Scientist: The target is a DUF1573 domain-containing protein from Flavobacteriaceae: MKTYISIIIFMLAGLGTITAQNAAKFEFKAEVIDYGDIQKGSDGTQIFTFKNIGDSPLIIENVYSSCGCTVPTWTKSAVAPGKSGEIKVKYDTDIVGPIRRTITIYSNADESPKAIKIKGRVMEPIN

The starting nanobody, numbered sequentially rather than by an antibody scheme, is: QVQLQESGGGLVQAGGSLRLSCAASGNTSSIRIMGWYRQAPGKEREFVAAIFRTGVPAYADSVKGRFTISRDNAKNTVYLQMNSLKPEDTAVYYCASNNNEYWGQGTQVTVSS

The two are predicted to dock like this:
């Protein structure tokens, strides 16, 4: 808590701003989650975990996914620097065949939009 | 290149309401997100609320349901409606933009018991 007489003078000196961005920044544990081979009708839920490695609170604006994949929940509160959040994704495992889907995250992070992916295969049931 | 000016702080009794305003000027088209932080004496500055240019809000858990953030894009102004105020809401409230790149000077909010 500094006395303020010098503050006006120092504001002019600070106009050559440091360009190092204090942006929020994702660090995902994994940016691609592989279901492997899974049975038709099994639980298609996967959780992407991330840490905010930036210097500002990380706030997710919205999360979108391609057809056959939903994003039921994600961390709605601000994720403080050094703290973690989650994005829960659900694939429709009634869709037999390859899983190849992109989840797109809009946020205040340095990289926005940010893409994360799921892959794998839903197997046809054996009669 | 962005200037932020807060207004609306003051003294209010517990249970009361205040509305803070933050007017942005300068290169306002570059602003993606604006919000509010607060700092009580002897405490670290903490996040309160933010709103994206699209209107999507975010809140700290301690203020959810009591505070509402909104924006008027035509006026480049963000508002924080603070209802059901508690003594622990007493702080200097700061407006900030774009990952805390720009800050206002702060406005004092004092909630008396």
């Amino acid at each position: 808590m500094k006395t303020y007489i010098s503050i006006i003078i120092f504001m002019l000196a600070g106009l050559g701003t440091i360009t190092a961005q204090n942006a929020a920044k994702f660090e995902f544990k994994a940016e691609v989650i592989d279901y492997g081979d899974i049975q038709k009708g099994s639980d298609g839920t996967q959780i992407f975990t991330f840490k905010n490695i930036g210097d500002s609170p990380l706030i997710i604006e919205n999360v979108y996914s391609s057809c056959g994949c939903t994003v039921p929940t994600w961390t709605k509160s601000a994720v403080a620097p050094g703290k973690s959040g989650e994005i829960k994704v659900k694939y429709d495992t009634d869709i037999v065949g390859p899983i190849r889907r992109t989840i797109t995250i809009y946020s205040n992070a340095d990289e926005s939009p940010k893409a994360i992916k799921i892959k794998g295969r839903v197997m046809e049931p054996i009669n | 290149q962005v200037q932020l000016q807060e207004s609306g702080g003051g003294l209010v009794q517990a249970g009361g309401s205040l509305r803070l305003s933050c007017a942005a000027s300068g290169n306002t088209s570059s602003i993606r997100i604006m919000g509010w932080y607060r700092q009580a004496p002897g405490k670290e500055r903490e996040f309160v609320a933010a709103i994206f240019r699209t209107g999507v809000p975010a809140y700290a858990d301690s203020v959810k349901g009591r505070f509402t953030i909104s924006r008027d894009n035509a006026k480049n102004t963000v508002y924080l409606q603070m209802n059901s105020l508690k003594p622990e809401d007493t702080a200097v409230y700061y407006c900030a933009s774009n990952n805390n790149e720009y800050w206002g000077q702060g406005t004092q909010v004092t909630v008396s018991s």

Colleague: All structures and binding effects here are computed estimates that await experimental confirmation.

Scientist: The first round is N99->D in CDR3. Binder N99 rests on target A23 and hydrogen-bonds to target N108, including its backbone. Does the mutation improve complementarity?

Colleague: No, predicted binding is about the same, so the starting design remains the current lead. D99 keeps the A23 contact and trades the N108 bonds for one from its own backbone to target S56, perhaps an even exchange.

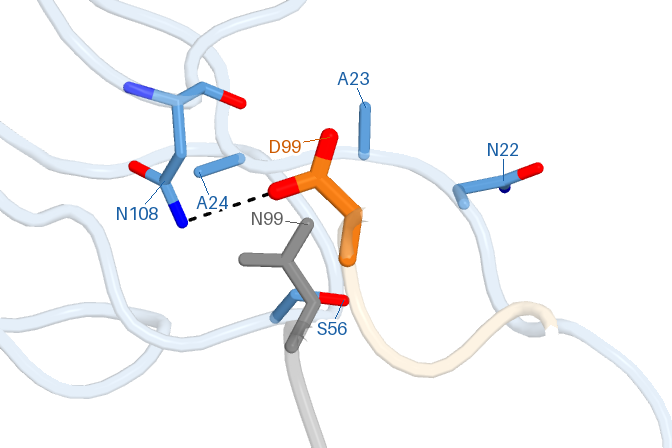
N99->D, with the old side chain gray, the new one orange, and target N22, A23, A24, S56 and N108 blue. Only one of the repeated predictions is pictured each time, with dashes for its possible hydrogen bonds; the text goes by what most predictions agree on, which may be fewer bonds.

Scientist: Binder I33, in CDR1, grazes target I59 and N108. What does I33->E do to binding?

Colleague: Predicted binding becomes much weaker, and no reliable pose emerges. Burying a charge beside the target's nonpolar I59 may be costly.

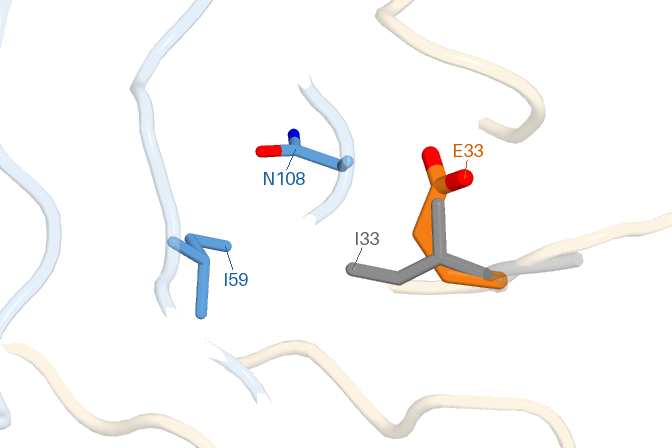
I33->E laid onto the earlier pose, beside target I59 and N108.

Scientist: N99->L replaces the asparagine that contacts target A23 and N108. Is binding tightened or loosened?

Colleague: Tightened, by the predictions, and this becomes the current lead. L99 lies against target P57, suggesting that nonpolar contact with the proline ring outweighs the lost hydrogen bonds.

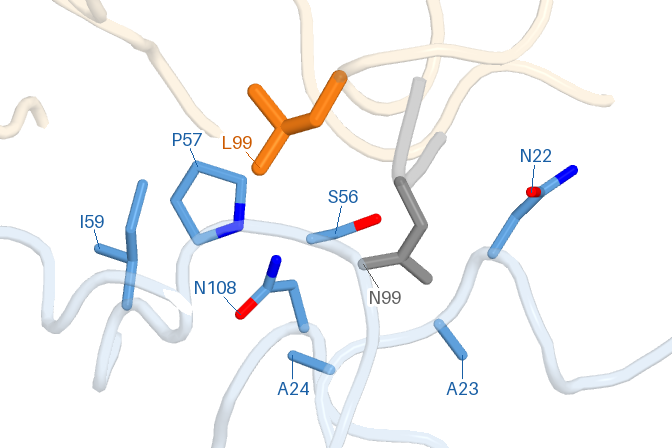
N99->L among target residues including A23, P57 and N108.

Scientist: Next door, binder N100 brushes target N22, D55 and S56. Does N100->Q improve the fit?

Colleague: No, computed binding is essentially unchanged. The longer amide packs against and hydrogen-bonds to S56, but the pose shifts, which may offset any gain.

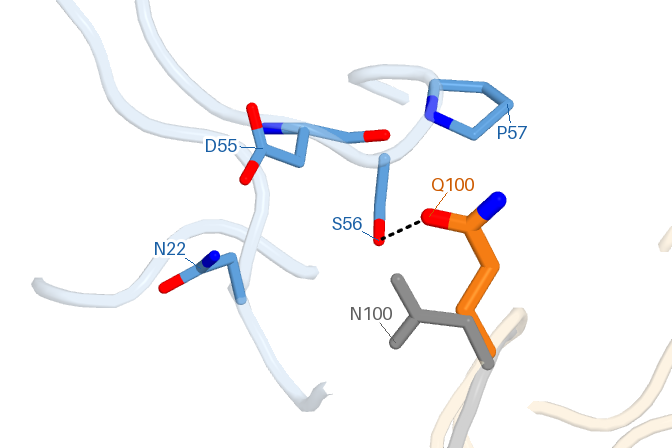
N100->Q, with the old binder laid onto the new pose, near target N22, D55, S56 and P57.

Scientist: In CDR2, binder V56 sits against target E61. What consequence does V56->Y have?

Colleague: Practically none for predicted binding, so valine stays. Tyrosine also meets E61, and binder R32 gains a hydrogen bond to the backbone of target A109. The extra bulk seems tolerated but unnecessary.

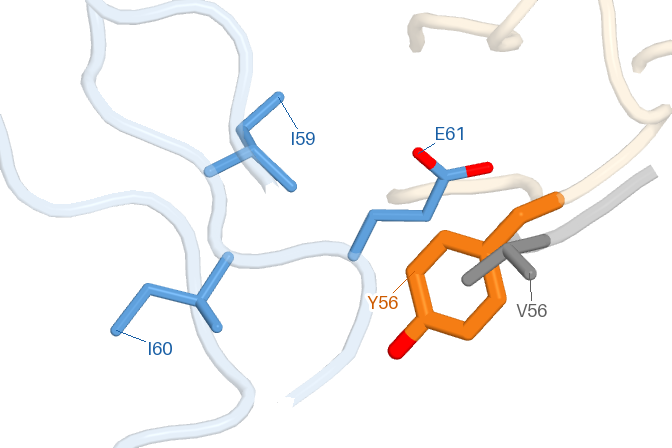
V56->Y beside target I59, I60 and E61.

Scientist: The binder's own P57, in CDR2, makes no lasting target contact. Does P57->A tighten or loosen binding?

Colleague: It is predicted to tighten it, and joins L99 in the current lead. Alanine makes no lasting contact either, so the contacts don't explain the gain. Removing proline's backbone constraint might help the loop settle.

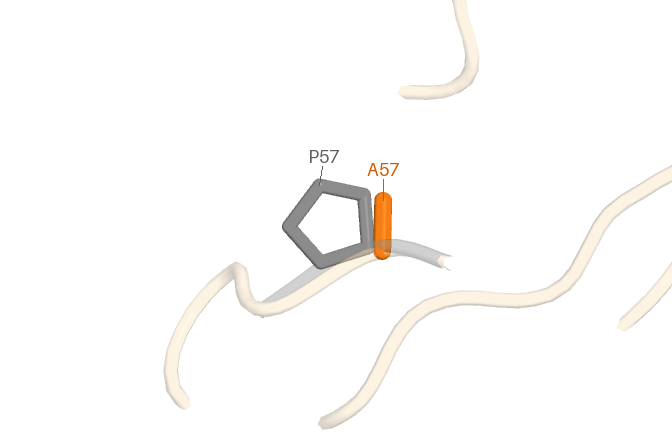
Binder P57->A, with no target residue near enough to draw.

Scientist: Binder N100 now hydrogen-bonds to target Q21, S56 and the N22 backbone. Does N100->Q improve complementarity in this setting?

Colleague: No, expected binding stays level. Q100 leans on target N22 and S56 and bonds to the target's D55 backbone, apparently a comparable set of contacts.

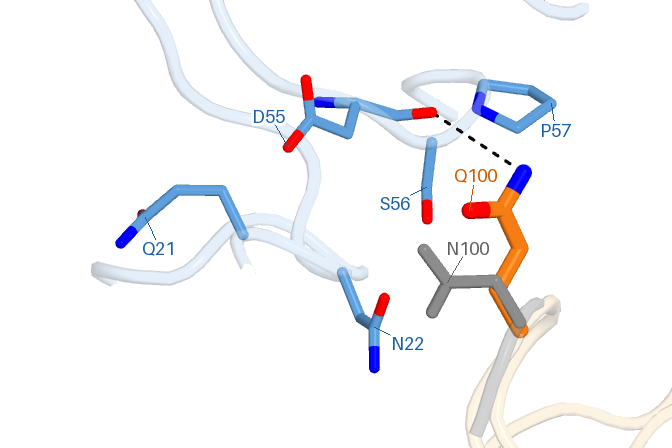
N100->Q with target Q21, N22, D55, S56 and P57.

Scientist: N100->G removes the side chain facing target Q21, N22 and S56. How does binding respond?

Colleague: It hardly changes in the predictions, and the current lead stands. Glycine holds no steady contact, so the asparagine's hydrogen bonds probably add little over bonds to water.

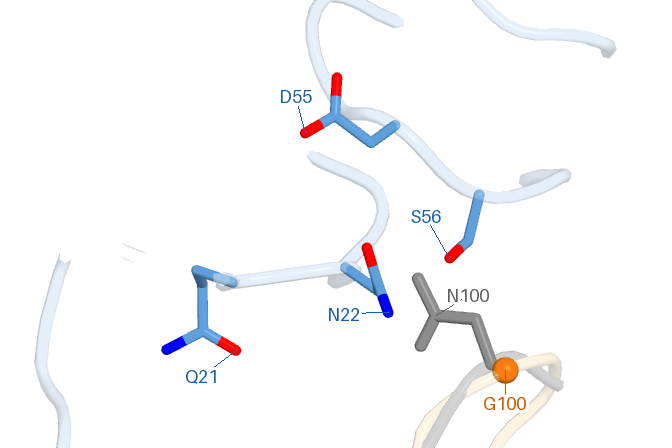
N100->G near target Q21, N22, D55 and S56.

Scientist: Binder F52, in CDR2, nestles against target I59, E61, S107 and N108. With F52->M, is binding tightened or loosened?

Colleague: Greatly loosened, as modelled, with no dependable pose. Methionine is hydrophobic too, but its flexible chain probably cannot replace a broad, flat ring.

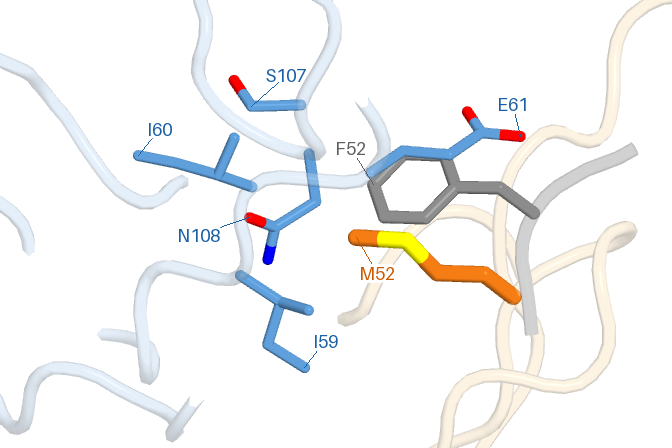
F52->M with target I59, I60, E61, S107 and N108.

Scientist: This round pairs Y59->E with N100->H. Binder Y59, in CDR2, has no persistent target contact, while N100 bonds to target Q21, N22 and S56. Does the pair improve the fit?

Colleague: Yes, predicted binding improves, and both enter the current lead. E59 also lacks persistent contact, H100 rests on target N22 and A23, and binder F47 loses its packing against target I59. The histidine ring may suit that surface, but neither mutation appears alone, so neither can take the credit.

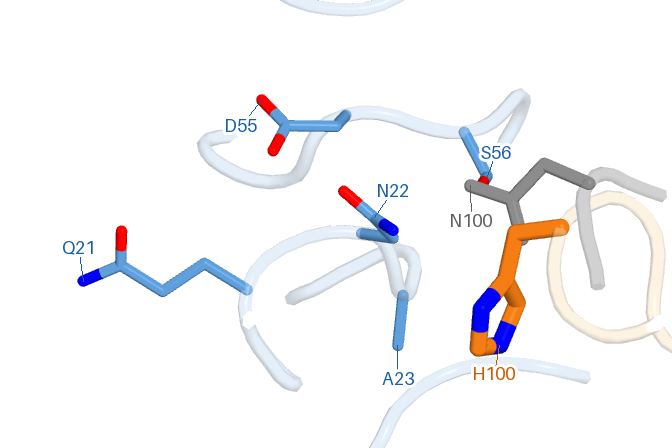
N100->H beside target Q21, N22, A23, D55 and S56.

Scientist: What follows from F52->I, which replaces the ring lying on target I59, E61, S107 and N108?

Colleague: Computed binding becomes far weaker, and the binder cannot be placed with confidence. Branched isoleucine likely has the wrong shape to span that patch.

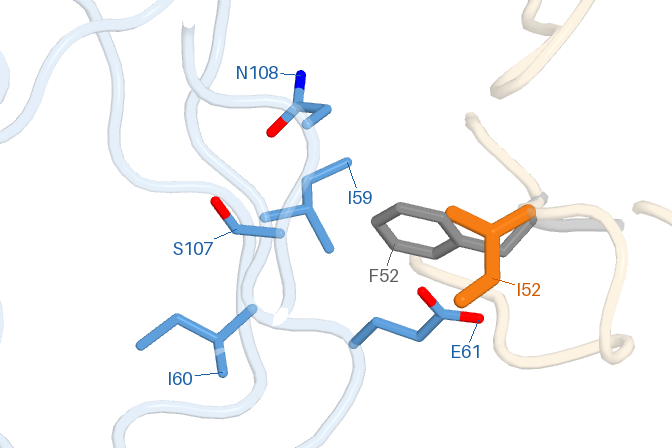
F52->I laid onto the earlier pose, with target I59, E61, S107 and N108.

Scientist: Binder T54, in CDR2, packs against and hydrogen-bonds to target E61. With T54->S, is binding tighter or looser?

Colleague: Seemingly neither, going by the predictions, so threonine stays. Serine keeps the hydrogen bond without the packing, suggesting the methyl group is dispensable.

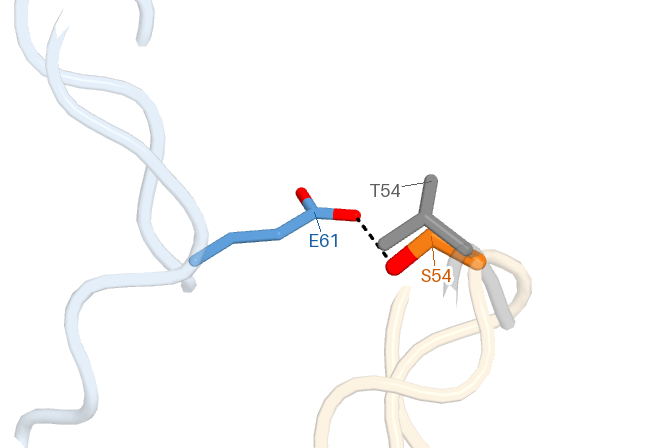
T54->S next to target E61.

Scientist: Binder A50, also in CDR2, only just reaches target I59. Does A50->Y improve complementarity?

Colleague: No, predicted binding worsens sharply, leaving no trustworthy pose. There is probably too little room for a tyrosine ring.

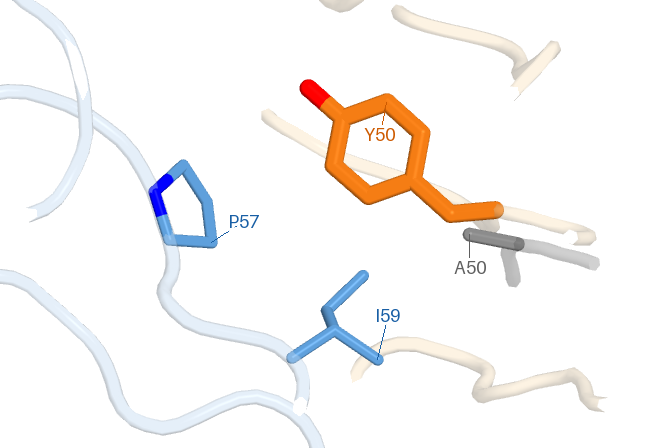
A50->Y near target P57 and I59.

Scientist: In the current lead, binder L99 lightly touches target S56, P57, I59 and N108. What effect does L99->A have?

Colleague: Binding is expected to become much weaker. The pose shifts, and A99 hydrogen-bonds through its backbone to target S56. Binder H100 leaves target N22 and A23 for S56, while binder F47 regains target I59. Leucine's bulk may brace the interface despite its light contacts.

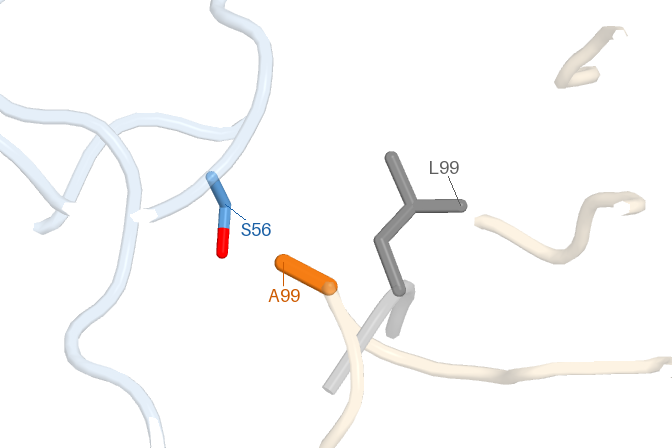
L99->A, with the old binder laid onto the new pose, beside target S56.

Scientist: F52->V puts valine where the ring meets target I59, E61, S107 and N108. Is binding tightened or loosened?

Colleague: Loosened severely, the predictions say, with no convincing pose. Valine is presumably too short to cover that surface.

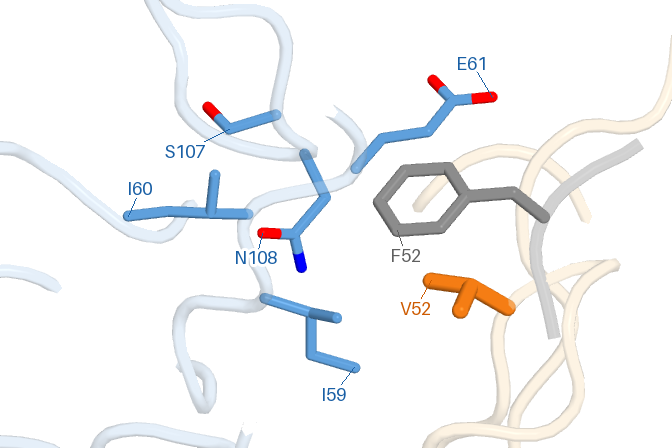
F52->V with target I59, I60, E61, S107 and N108.

Scientist: Now F52->V comes with L99->Q. Binder F52 covers that same patch, and L99 skims target S56, P57, I59 and N108. Does the combination improve the fit?

Colleague: No, predicted binding is far worse, and the pose is uncertain. F52->V alone does similar damage, so glutamine's own effect is unclear, though it offers no rescue.

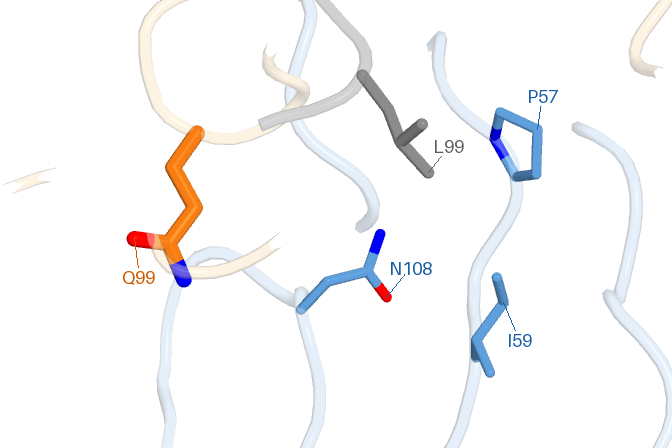
L99->Q, with the variant laid onto the earlier pose, near target P57, I59 and N108.

Scientist: Which design comes out best overall?

Colleague: The one carrying P57->A, Y59->E, N99->L and N100->H, which has a confidently modelled interface and is predicted to bind far better than the start: QVQLQESGGGLVQAGGSLRLSCAASGNTSSIRIMGWYRQAPGKEREFVAAIFRTGVAAEADSVKGRFTISRDNAKNTVYLQMNSLKPEDTAVYYCASNLHEYWGQGTQVTVSS

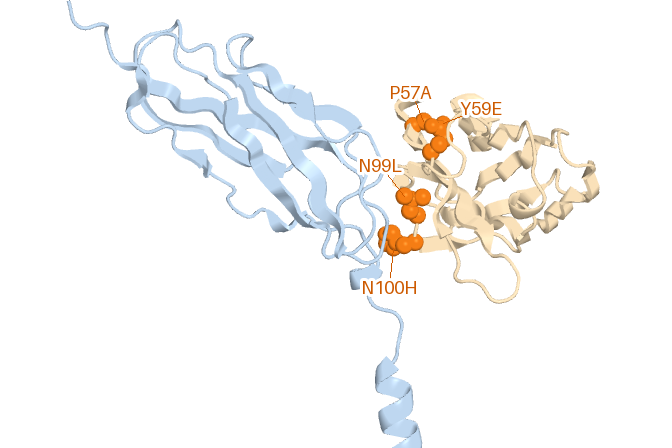
The final complex, with the target pale blue, the binder pale orange and the changed side chains as orange spheres.

Scientist: What does this target want from a binder?

Colleague: The predictions favor an aromatic anchor, binder F52, over target I59, E61, S107 and N108. Around it, binder F47 covers target P57 and A78, binder A58 meets target I59, and binder I33 meets target N108. Target E61 accepts a hydrogen bond from threonine or serine at binder position 54 and packing from valine or tyrosine at 56, while binder R32 bonds to the target's A109 backbone.

On the binder, they also favor leucine's nonpolar bulk at 99 and alanine over proline at 57. Position 100 is tolerant, with histidine favored alongside E59. They argue against losing the ring at 52, putting a negative charge at 33, crowding 50 with a large side chain, or shrinking 99 to alanine.